Shaping a minibinder against a Thiobacillus adhesin-like protein

The surface our binder covered was a stretch of beta strands, bordered by loops and a bit of helix. It belonged to a surface-adhesin protein E-like domain-containing protein from an unclassified Thiobacillus, and our sequence may be just one domain of it. Every structure and every change in binding here was computed, with nothing measured at the bench.

The target was: MVNRLGFASLIAMSLYAITSQASEWKSIGTDDKGNIWAVDRASIVAEGNIVRSWTRIDFKEQQPYPPNGELIKHVLSVNVVNCDKHQIGVKASRLLRVDGSVITAHEDTDSNIQWQTVAPDTVVEKTMSYVCANAKKQK

The 64-residue starting binder was: MIVFKKEGNKYIVIRKYFNKKTKKIKILSEREFDTFEEAEKYAIIQFIDAAMQGEDGILFEPIE

Predicted starting complex, target first:
Amino acid sequence: MVNRLGFASLIAMSLYAITSQASEWKSIGTDDKGNIWAVDRASIVAEGNIVRSWTRIDFKEQQPYPPNGELIKHVLSVNVVNCDKHQIGVKASRLLRVDGSVITAHEDTDSNIQWQTVAPDTVVEKTMSYVCANAKKQK
Amino acid sequence: MIVFKKEGNKYIVIRKYFNKKTKKIKILSEREFDTFEEAEKYAIIQFIDAAMQGEDGILFEPIE
């Protein structure tokens, strides 16, 4: 019996302790389709004028994933916000089943991010305002 | 609404807006990709943006 689990566990525990706190999901609001938008407060980090955060959309009605018909309950995304220009983009995303398992995931390079101007009086504007107000600076 | 379809060796992603008052469909974007992975990535980005804009949130609707 080889106990390489001890070495791997120590590395995993160290990275976990350094890179993350417990999630603090804050509900931002409900859009007009009944979907709930939330932000992980612990993940909100500013790097210059850009704020990154984990955002979750919980669908009221699950959405079919066409290649195999699996139902999407949640989207987890890493959103990037330019607080000075009122623009938002998606750096990464995961589509989740109701049990939290991953259907598919992707990530963009920073140069490929599709920036969108945020419309007033939307749940997205509330999300942007919240993350811009609550960002922690990291260097 | 996001339509994902395969035509020949290409994958096509179409973002549509359905105006419930006029009953008309407007094509917001249409792009063609060589691989499923490129098409899926674009479709997911469009789906999330459509949700951000309050549009219909269907990620894929393949038309065989």
């Amino acid at each position: 019996m080889v106990n390489r689990l001890g070495f791997a566990s120590l590395i995993a525990m160290s990275l976990y302790a350094i890179t993350s706190q417990a999630s603090e999901w804050k509900s931002i609001g409900t859009d007009d389709k009944g979907n709930i938008w939330a932000v992980d407060r612990a993940s909100i980090v500013a790097e210059g004028n850009i704020v990154r955060s984990w955002t979750r959309i919980d669908f009221k009605e699950q959405q079919p994933y066409p290649p195999n018909g699996e139902l999407i309950k949640h989207v987890l995304s890493v959103n990037v916000v330019n607080c000075d220009k009122h623009q938002i983009g998606v750096k990464a995303s995961r589509l989740l089943r109701v049990d939290g398992s991953v259907i598919t995931a992707h990530e963009d390079t920073d140069s490929n991010i599709q920036w969108q101007t945020v419309a007033p009086d939307t749940v997205v504007e509330k999300t942007m305002s919240y993350v811009c107000a609550n960002a922690k600076k990291q260097k | 609404m996001i339509v994902f379809k395969k035509e020949g060796n290409k994958y096509i992603v179409i973002r549509k807006y359905f105006n419930k008052k006029t009953k008309k469909i407007k094509i917001l974007s249409e792009r063609e990709f060589d691989t499923f992975e490129e098409a899926e990535k674009y479709a997911i980005i469009q789906f999330i943006d459509a949700a951000m804009q309050g549009e219909d949130g269907i990620l894929f609707e393949p038309i065989e």

At the outset, the binder's helix laid F47, I48 and M52 against largely hydrophobic target residues, while its E40 and K41 made polar contacts. A script chose the substitutions, building each mutant on the best design so far, the incumbent.

1. Engineered into the starting design, F47→S and E55→Q were predicted to loosen binding. The binder's F47 had rested against target F59 and Q63, whereas E55 had only grazed target K33. The mutant had no reliable pose, leaving us no new contacts to read, but a small polar serine plausibly could not replace a phenyl ring.

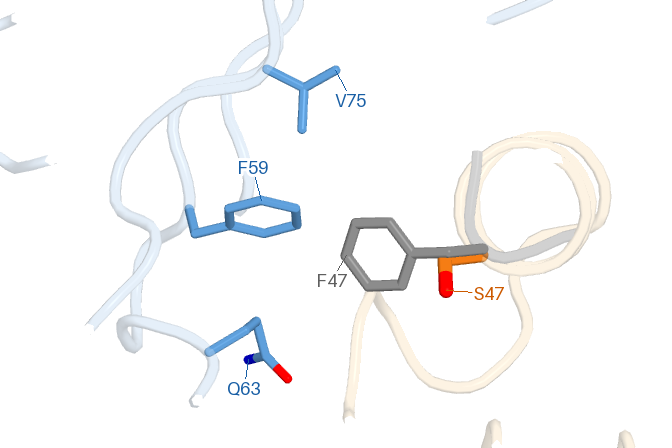
F47→S near target F59, Q63 and V75, with the mutant laid onto the earlier pose; the old side chain is gray, the new one orange and target residues blue. Here and below, any dashes link polar atoms that lie close in one sampled model; only those that persist from model to model count as bonds in the text.

2. With F60→Y and E61→I in place, predicted binding was about the same as the incumbent's. In this binder loop, F60 had lain against target Y65 and P66, but tyrosine only brushed P66. Isoleucine settled onto target P66 and P67, while the binder's E40 lost its hydrogen bond to target T104. Gains and losses may have cancelled, and we kept neither substitution.

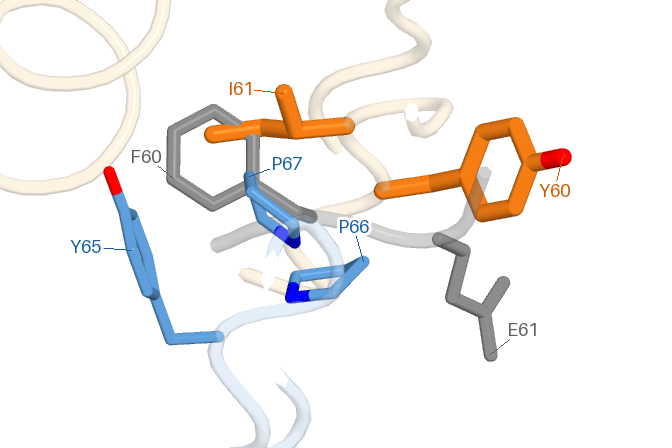
F60→Y and E61→I beside target Y65, P66 and P67.

3. After F47→L and E55→Q, the binder showed parity with the incumbent in computed affinity, so the incumbent stayed. Leucine only skimmed target Q63 and I72, and glutamine grazed K33 as glutamate had. This design differed from mutant 1 only at position 47, which suggested that serine had been the problem there and that a sizeable hydrophobic side chain could suffice.

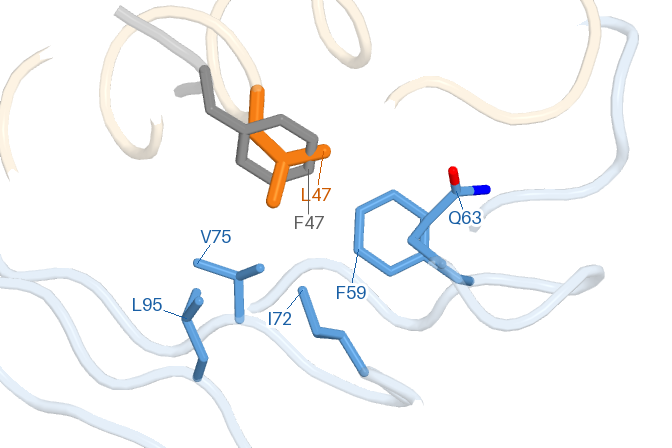
F47→L among target F59, Q63, I72, V75 and L95.

4. F36→Y and I45→L left the binder's predicted hold about as it was. Tyrosine sat on target P67 just as phenylalanine had, and position 45 exchanged target H106 for V90. Both substitutions were conservative, apparently trading like for like, and neither was retained.

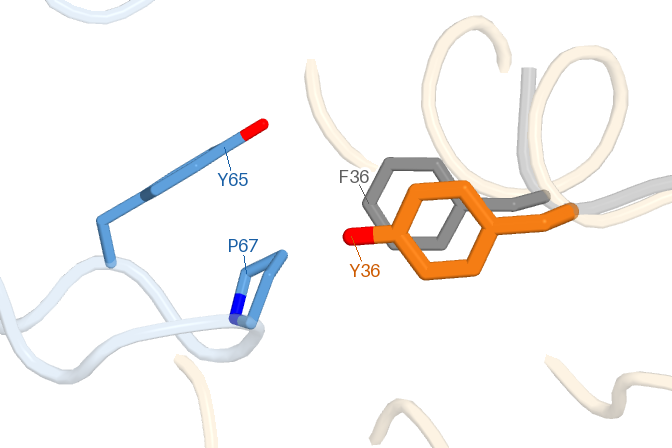
F36→Y beside target Y65 and P67.

5. The D56→Y and I58→Y mutant, set against the incumbent, was predicted to be a stronger binder. Loop residue 56 gave up a salt bridge to target K33, but its new ring lay against that lysine and hydrogen-bonded to target D31 and N35. Position 58 went from grazing target Q63 to resting on Q63 and P64. The broader side chains probably covered more surface, though we could not divide the credit. This became the incumbent.

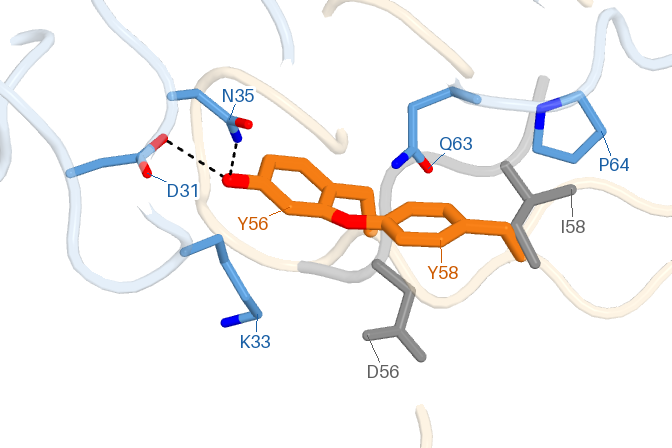
D56→Y and I58→Y with target D31, K33, N35, Q63 and P64.

6. In the I45→K mutant, the modelled association was stronger than in the incumbent. Isoleucine, on the binder's helix, had scarcely reached target D108 and Q114; lysine formed a salt bridge with D108. Pairing with that acid seemingly outweighed two losses, binder D49's contact with target Q116 and binder Y56's hydrogen bond to target D31. We carried K45 forward.

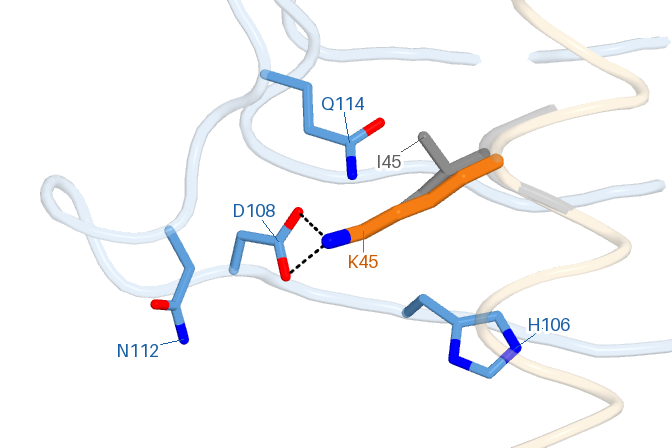
I45→K near target H106, D108, N112 and Q114.

7. Introduced into the incumbent, E40→L and I63→W loosened predicted binding sharply. The binder's E40 had hydrogen-bonded to target Y65, T104 and H106, which leucine could not do; it merely grazed Y65. Tryptophan gave a previously unengaged loop position a contact with target P66, and the pose shifted. The lost hydrogen bonds were a likely cause, although the tryptophan may have contributed.

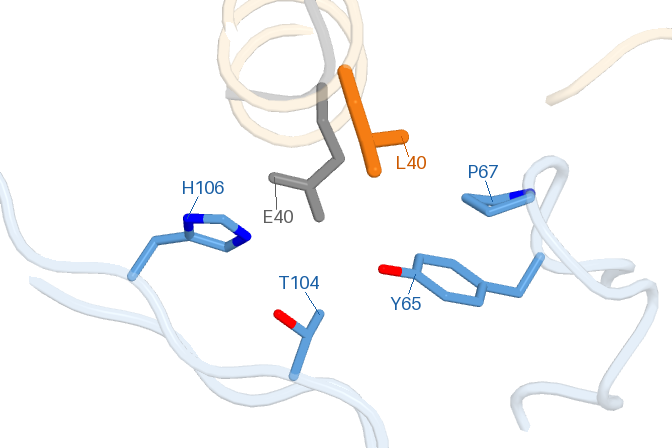
E40→L facing target Y65, P67, T104 and H106.

8. With I44→T and Q53→Y in place, computed binding was stronger than the incumbent's. The smaller threonine kept target L95 and H106 but let go of Y65 and P66. Farther along the helix, where glutamine had made no steady contact, tyrosine lightly touched target I88, V124 and the loop from Q116 to A119. Reaching this largely nonpolar patch may have helped, though the two effects were not separated. Both substitutions entered the incumbent.

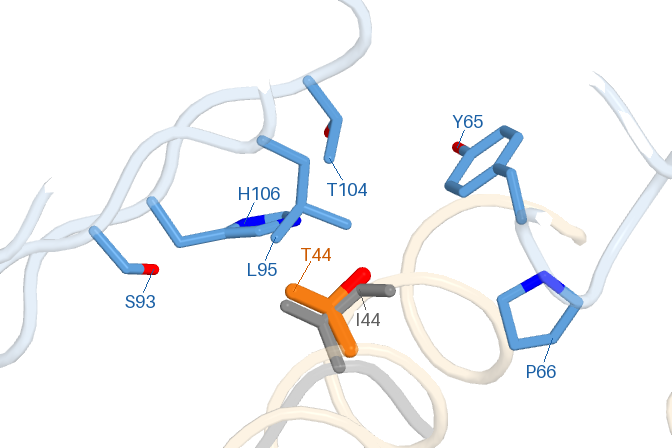
I44→T among target Y65, P66, S93, L95, T104 and H106.

9. After F47→H and I63→F, the binder showed a large loss in predicted affinity, with no dependable pose. Its F47 had by now nestled among target F59, Q63, I72 and L95, while its I63 had no steady partner. Histidine kept a ring but was probably too polar for that site, although we could not clear the other substitution.

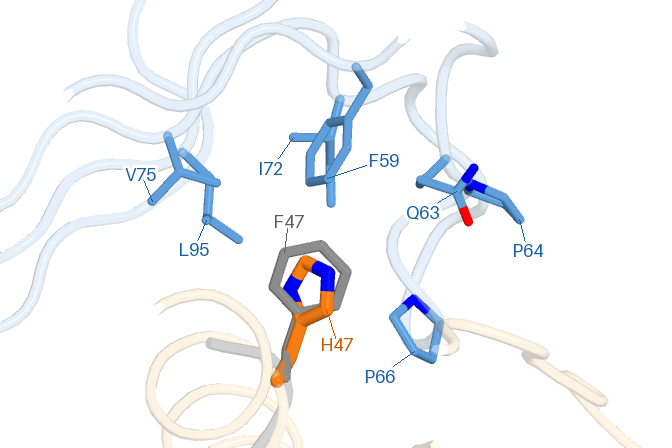
F47→H with target F59, Q63, P64, P66, I72, V75 and L95.

10. Y58→K and F60→Y left the modelled grip essentially unchanged, and the incumbent stood. The binder's Y58 had touched target Q63, and its F60 target P64; neither replacement found a steady partner, and binder Y56 came off target K33. Shedding these contacts at no evident cost suggested that this loop carried little of the load.

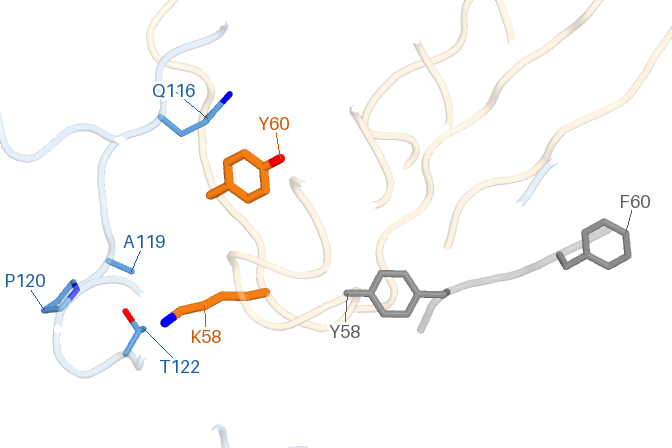
Y58→K and F60→Y, with the old binder laid onto the new pose and target Q116, A119, P120 and T122 drawn.

11. The E40→I and A51→R mutant was predicted to bind far more weakly than the incumbent, and no trustworthy pose emerged. Isoleucine could not make E40's hydrogen bonds to target Y65, T104 and H106. Arginine put a long, charged side chain where a methyl group had met target F59. Either change might have been enough.

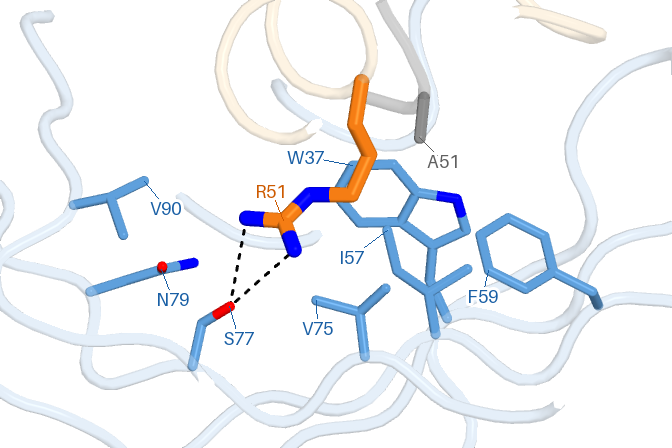
A51→R near target W37, I57, F59, V75, S77, N79 and V90.

12. In the F47→R and I48→F mutant, computed binding was much weaker than in the incumbent, again without a reliable pose. Arginine brought charge to the position that had met target F59, I72 and L95. Phenylalanine added bulk where I48 had fitted against target V75 and L95. Both plausibly disturbed the hydrophobic middle of the interface.

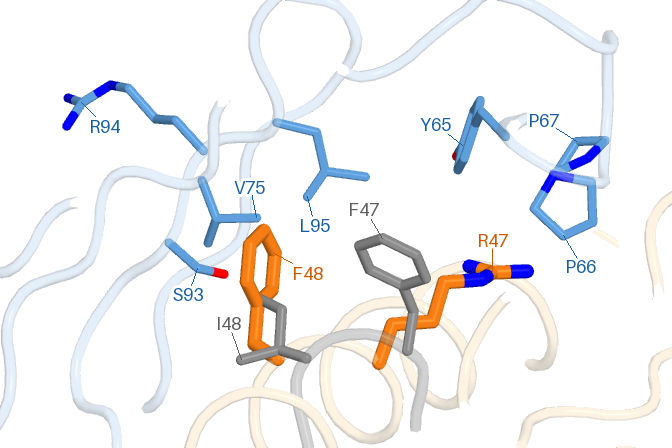
F47→R and I48→F with target Y65, P66, P67, V75, S93, R94 and L95.

13. Built into the incumbent, Y53→W and F60→Y were predicted to tighten binding. Where tyrosine 53 had only skimmed the target, tryptophan lay against Q116, V118, A119 and V124 and hydrogen-bonded to Q116. Position 60 lost its contact with target P64. Since F60→Y had also appeared in two neutral mutants, the larger indole ring was the likelier contributor, though it was never tested alone. We kept both.

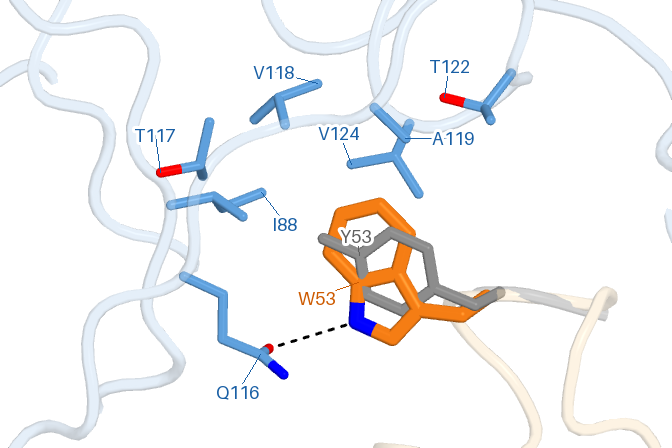
Y53→W beside target I88, Q116, T117, V118, A119, T122 and V124.

14. With I48→A and Y58→D in place, predicted binding was weaker than the incumbent's. Alanine only grazed target V75 and its neighbors, where isoleucine had sat firmly on V75 and L95. Aspartate gave the by now idle position 58 a salt bridge to target K33. The binder's T44 gained a hydrogen bond to target T104, but its E40 lost those to T104 and H106. The new polar contacts apparently could not make up for the losses.

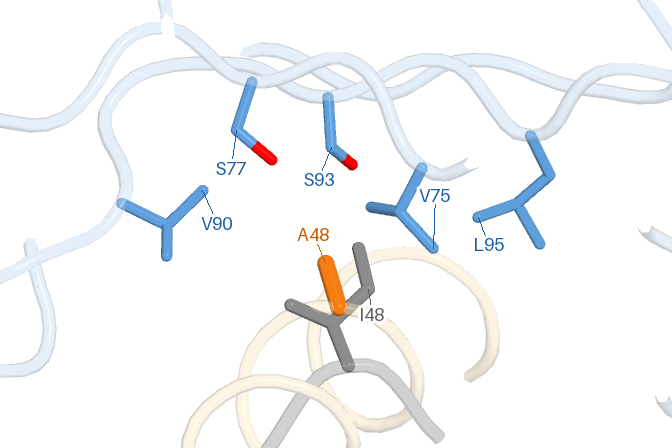
I48→A over target V75, S77, V90, S93 and L95.

15. After F47→E and I48→A, the binder showed a steep drop in computed affinity relative to the incumbent. Glutamate still reached target I72 and L95 but lost F59 and Q63, alanine again made only glancing contact, and binder E40 lost the same hydrogen bonds. The drop exceeded that of mutant 14, consistent with an added cost for placing an acid against hydrocarbon side chains.

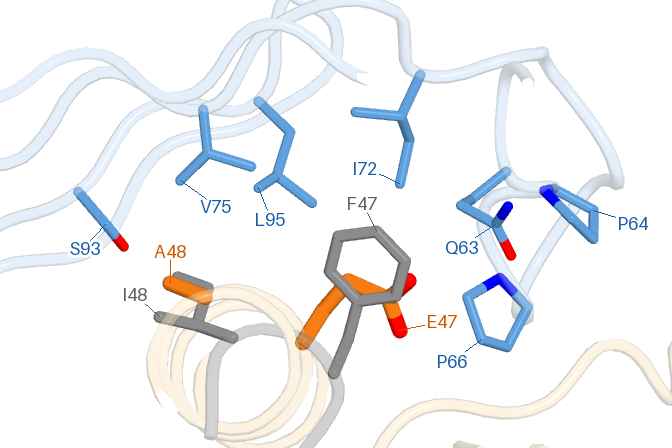
F47→E and I48→A with target Q63, P64, P66, I72, V75, S93 and L95.

16. E40→S and K45→R left the predicted hold far looser than the incumbent's. Serine only brushed target Y65 and P67, making none of glutamate's hydrogen bonds. Arginine kept the salt bridge to target D108 and added a hydrogen bond to H106, although binder K41 lost its own bridge to D108. The shortened position 40 was the likelier culprit, suggesting that it needed reach as well as polarity.

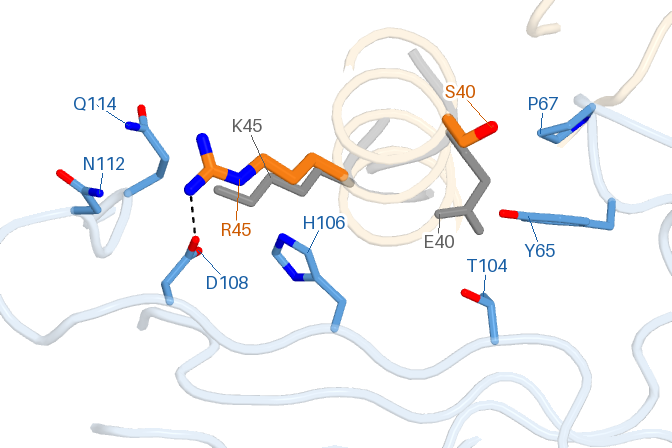
E40→S and K45→R near target Y65, P67, T104, H106, D108, N112 and Q114.

17. The A43→F and I48→M mutant, set against the incumbent, was a much weaker binder in the prediction. Alanine 43 had touched target P66, and phenylalanine spread across Y65, P66 and P67. Methionine kept target V75 but exchanged L95 for V90 and S93. Binder I2 lost target P66, and binder K41 its salt bridge to D108. The added ring may have crowded the proline loop, but the contacts did not clearly explain so large a loss.

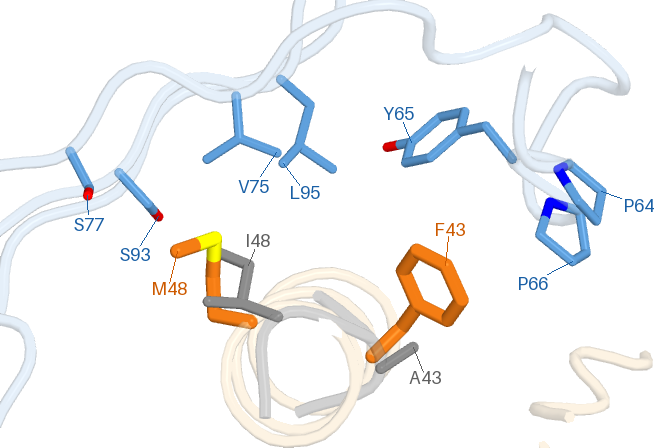
I48→M and A43→F with target P64, Y65, P66, V75, S77, S93 and L95.

18. In the F4→L and I48→M mutant, modelled binding was weaker than in the incumbent. On the binder's first strand, leucine retained phenylalanine's contacts with target P66 and P67. Methionine again traded target L95 for V90 and S93. That repeated shift hinted that branched isoleucine fitted better, though the loss of the ring at position 4 could also have mattered.

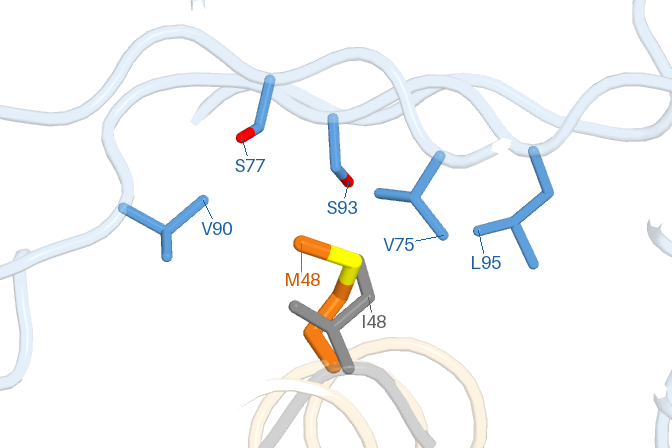
I48→M over target V75, S77, V90, S93 and L95.

The best design overall was mutant 13, which carried I44→T, I45→K, Q53→W, D56→Y, I58→Y and F60→Y. It was predicted to bind far better than the start, with a confidently modelled interface.

Its sequence was: MIVFKKEGNKYIVIRKYFNKKTKKIKILSEREFDTFEEAEKYATKQFIDAAMWGEYGYLYEPIE

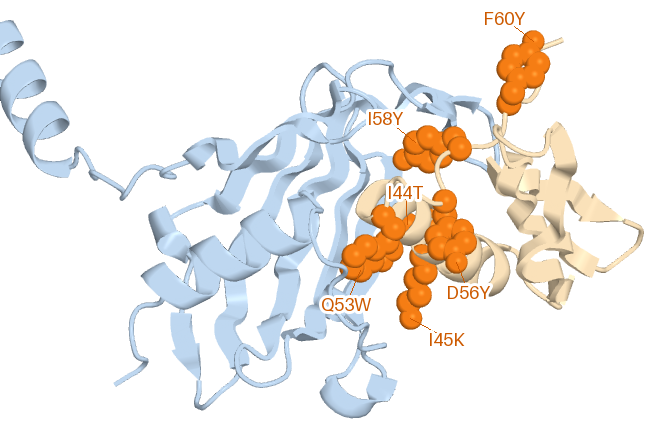
The final complex, with the target pale blue, the binder pale orange and side chains that differ from the start as orange spheres.

So what did this target want? The predictions favored a binder helix with a hydrophobic middle: phenylalanine at 47 against target F59, I72 and L95, with leucine tolerated, and isoleucine at 48 against V75 and L95. Alongside them, binder A51 met target F59, and M52, never varied, met W37, I88 and V124. At one end, the predictions favored glutamate at 40, hydrogen-bonding to target Y65, T104 and H106, and lysines at 41 and 45 pairing with target D108. At the other, they favored a large aromatic at 53, best of all tryptophan, against the target's Q116 to A119 loop. Threonine served at 44, while the binder's loop tyrosines at 56, 58 and 60 ended with no steady contacts.

The things to avoid came from paired substitutions, so they remained inferences. The predictions disfavored polar or charged residues at 47, smaller, bulkier or unbranched replacements at 48, hydrophobic or short side chains at 40, and bulk in place of the alanines at 43 and 51.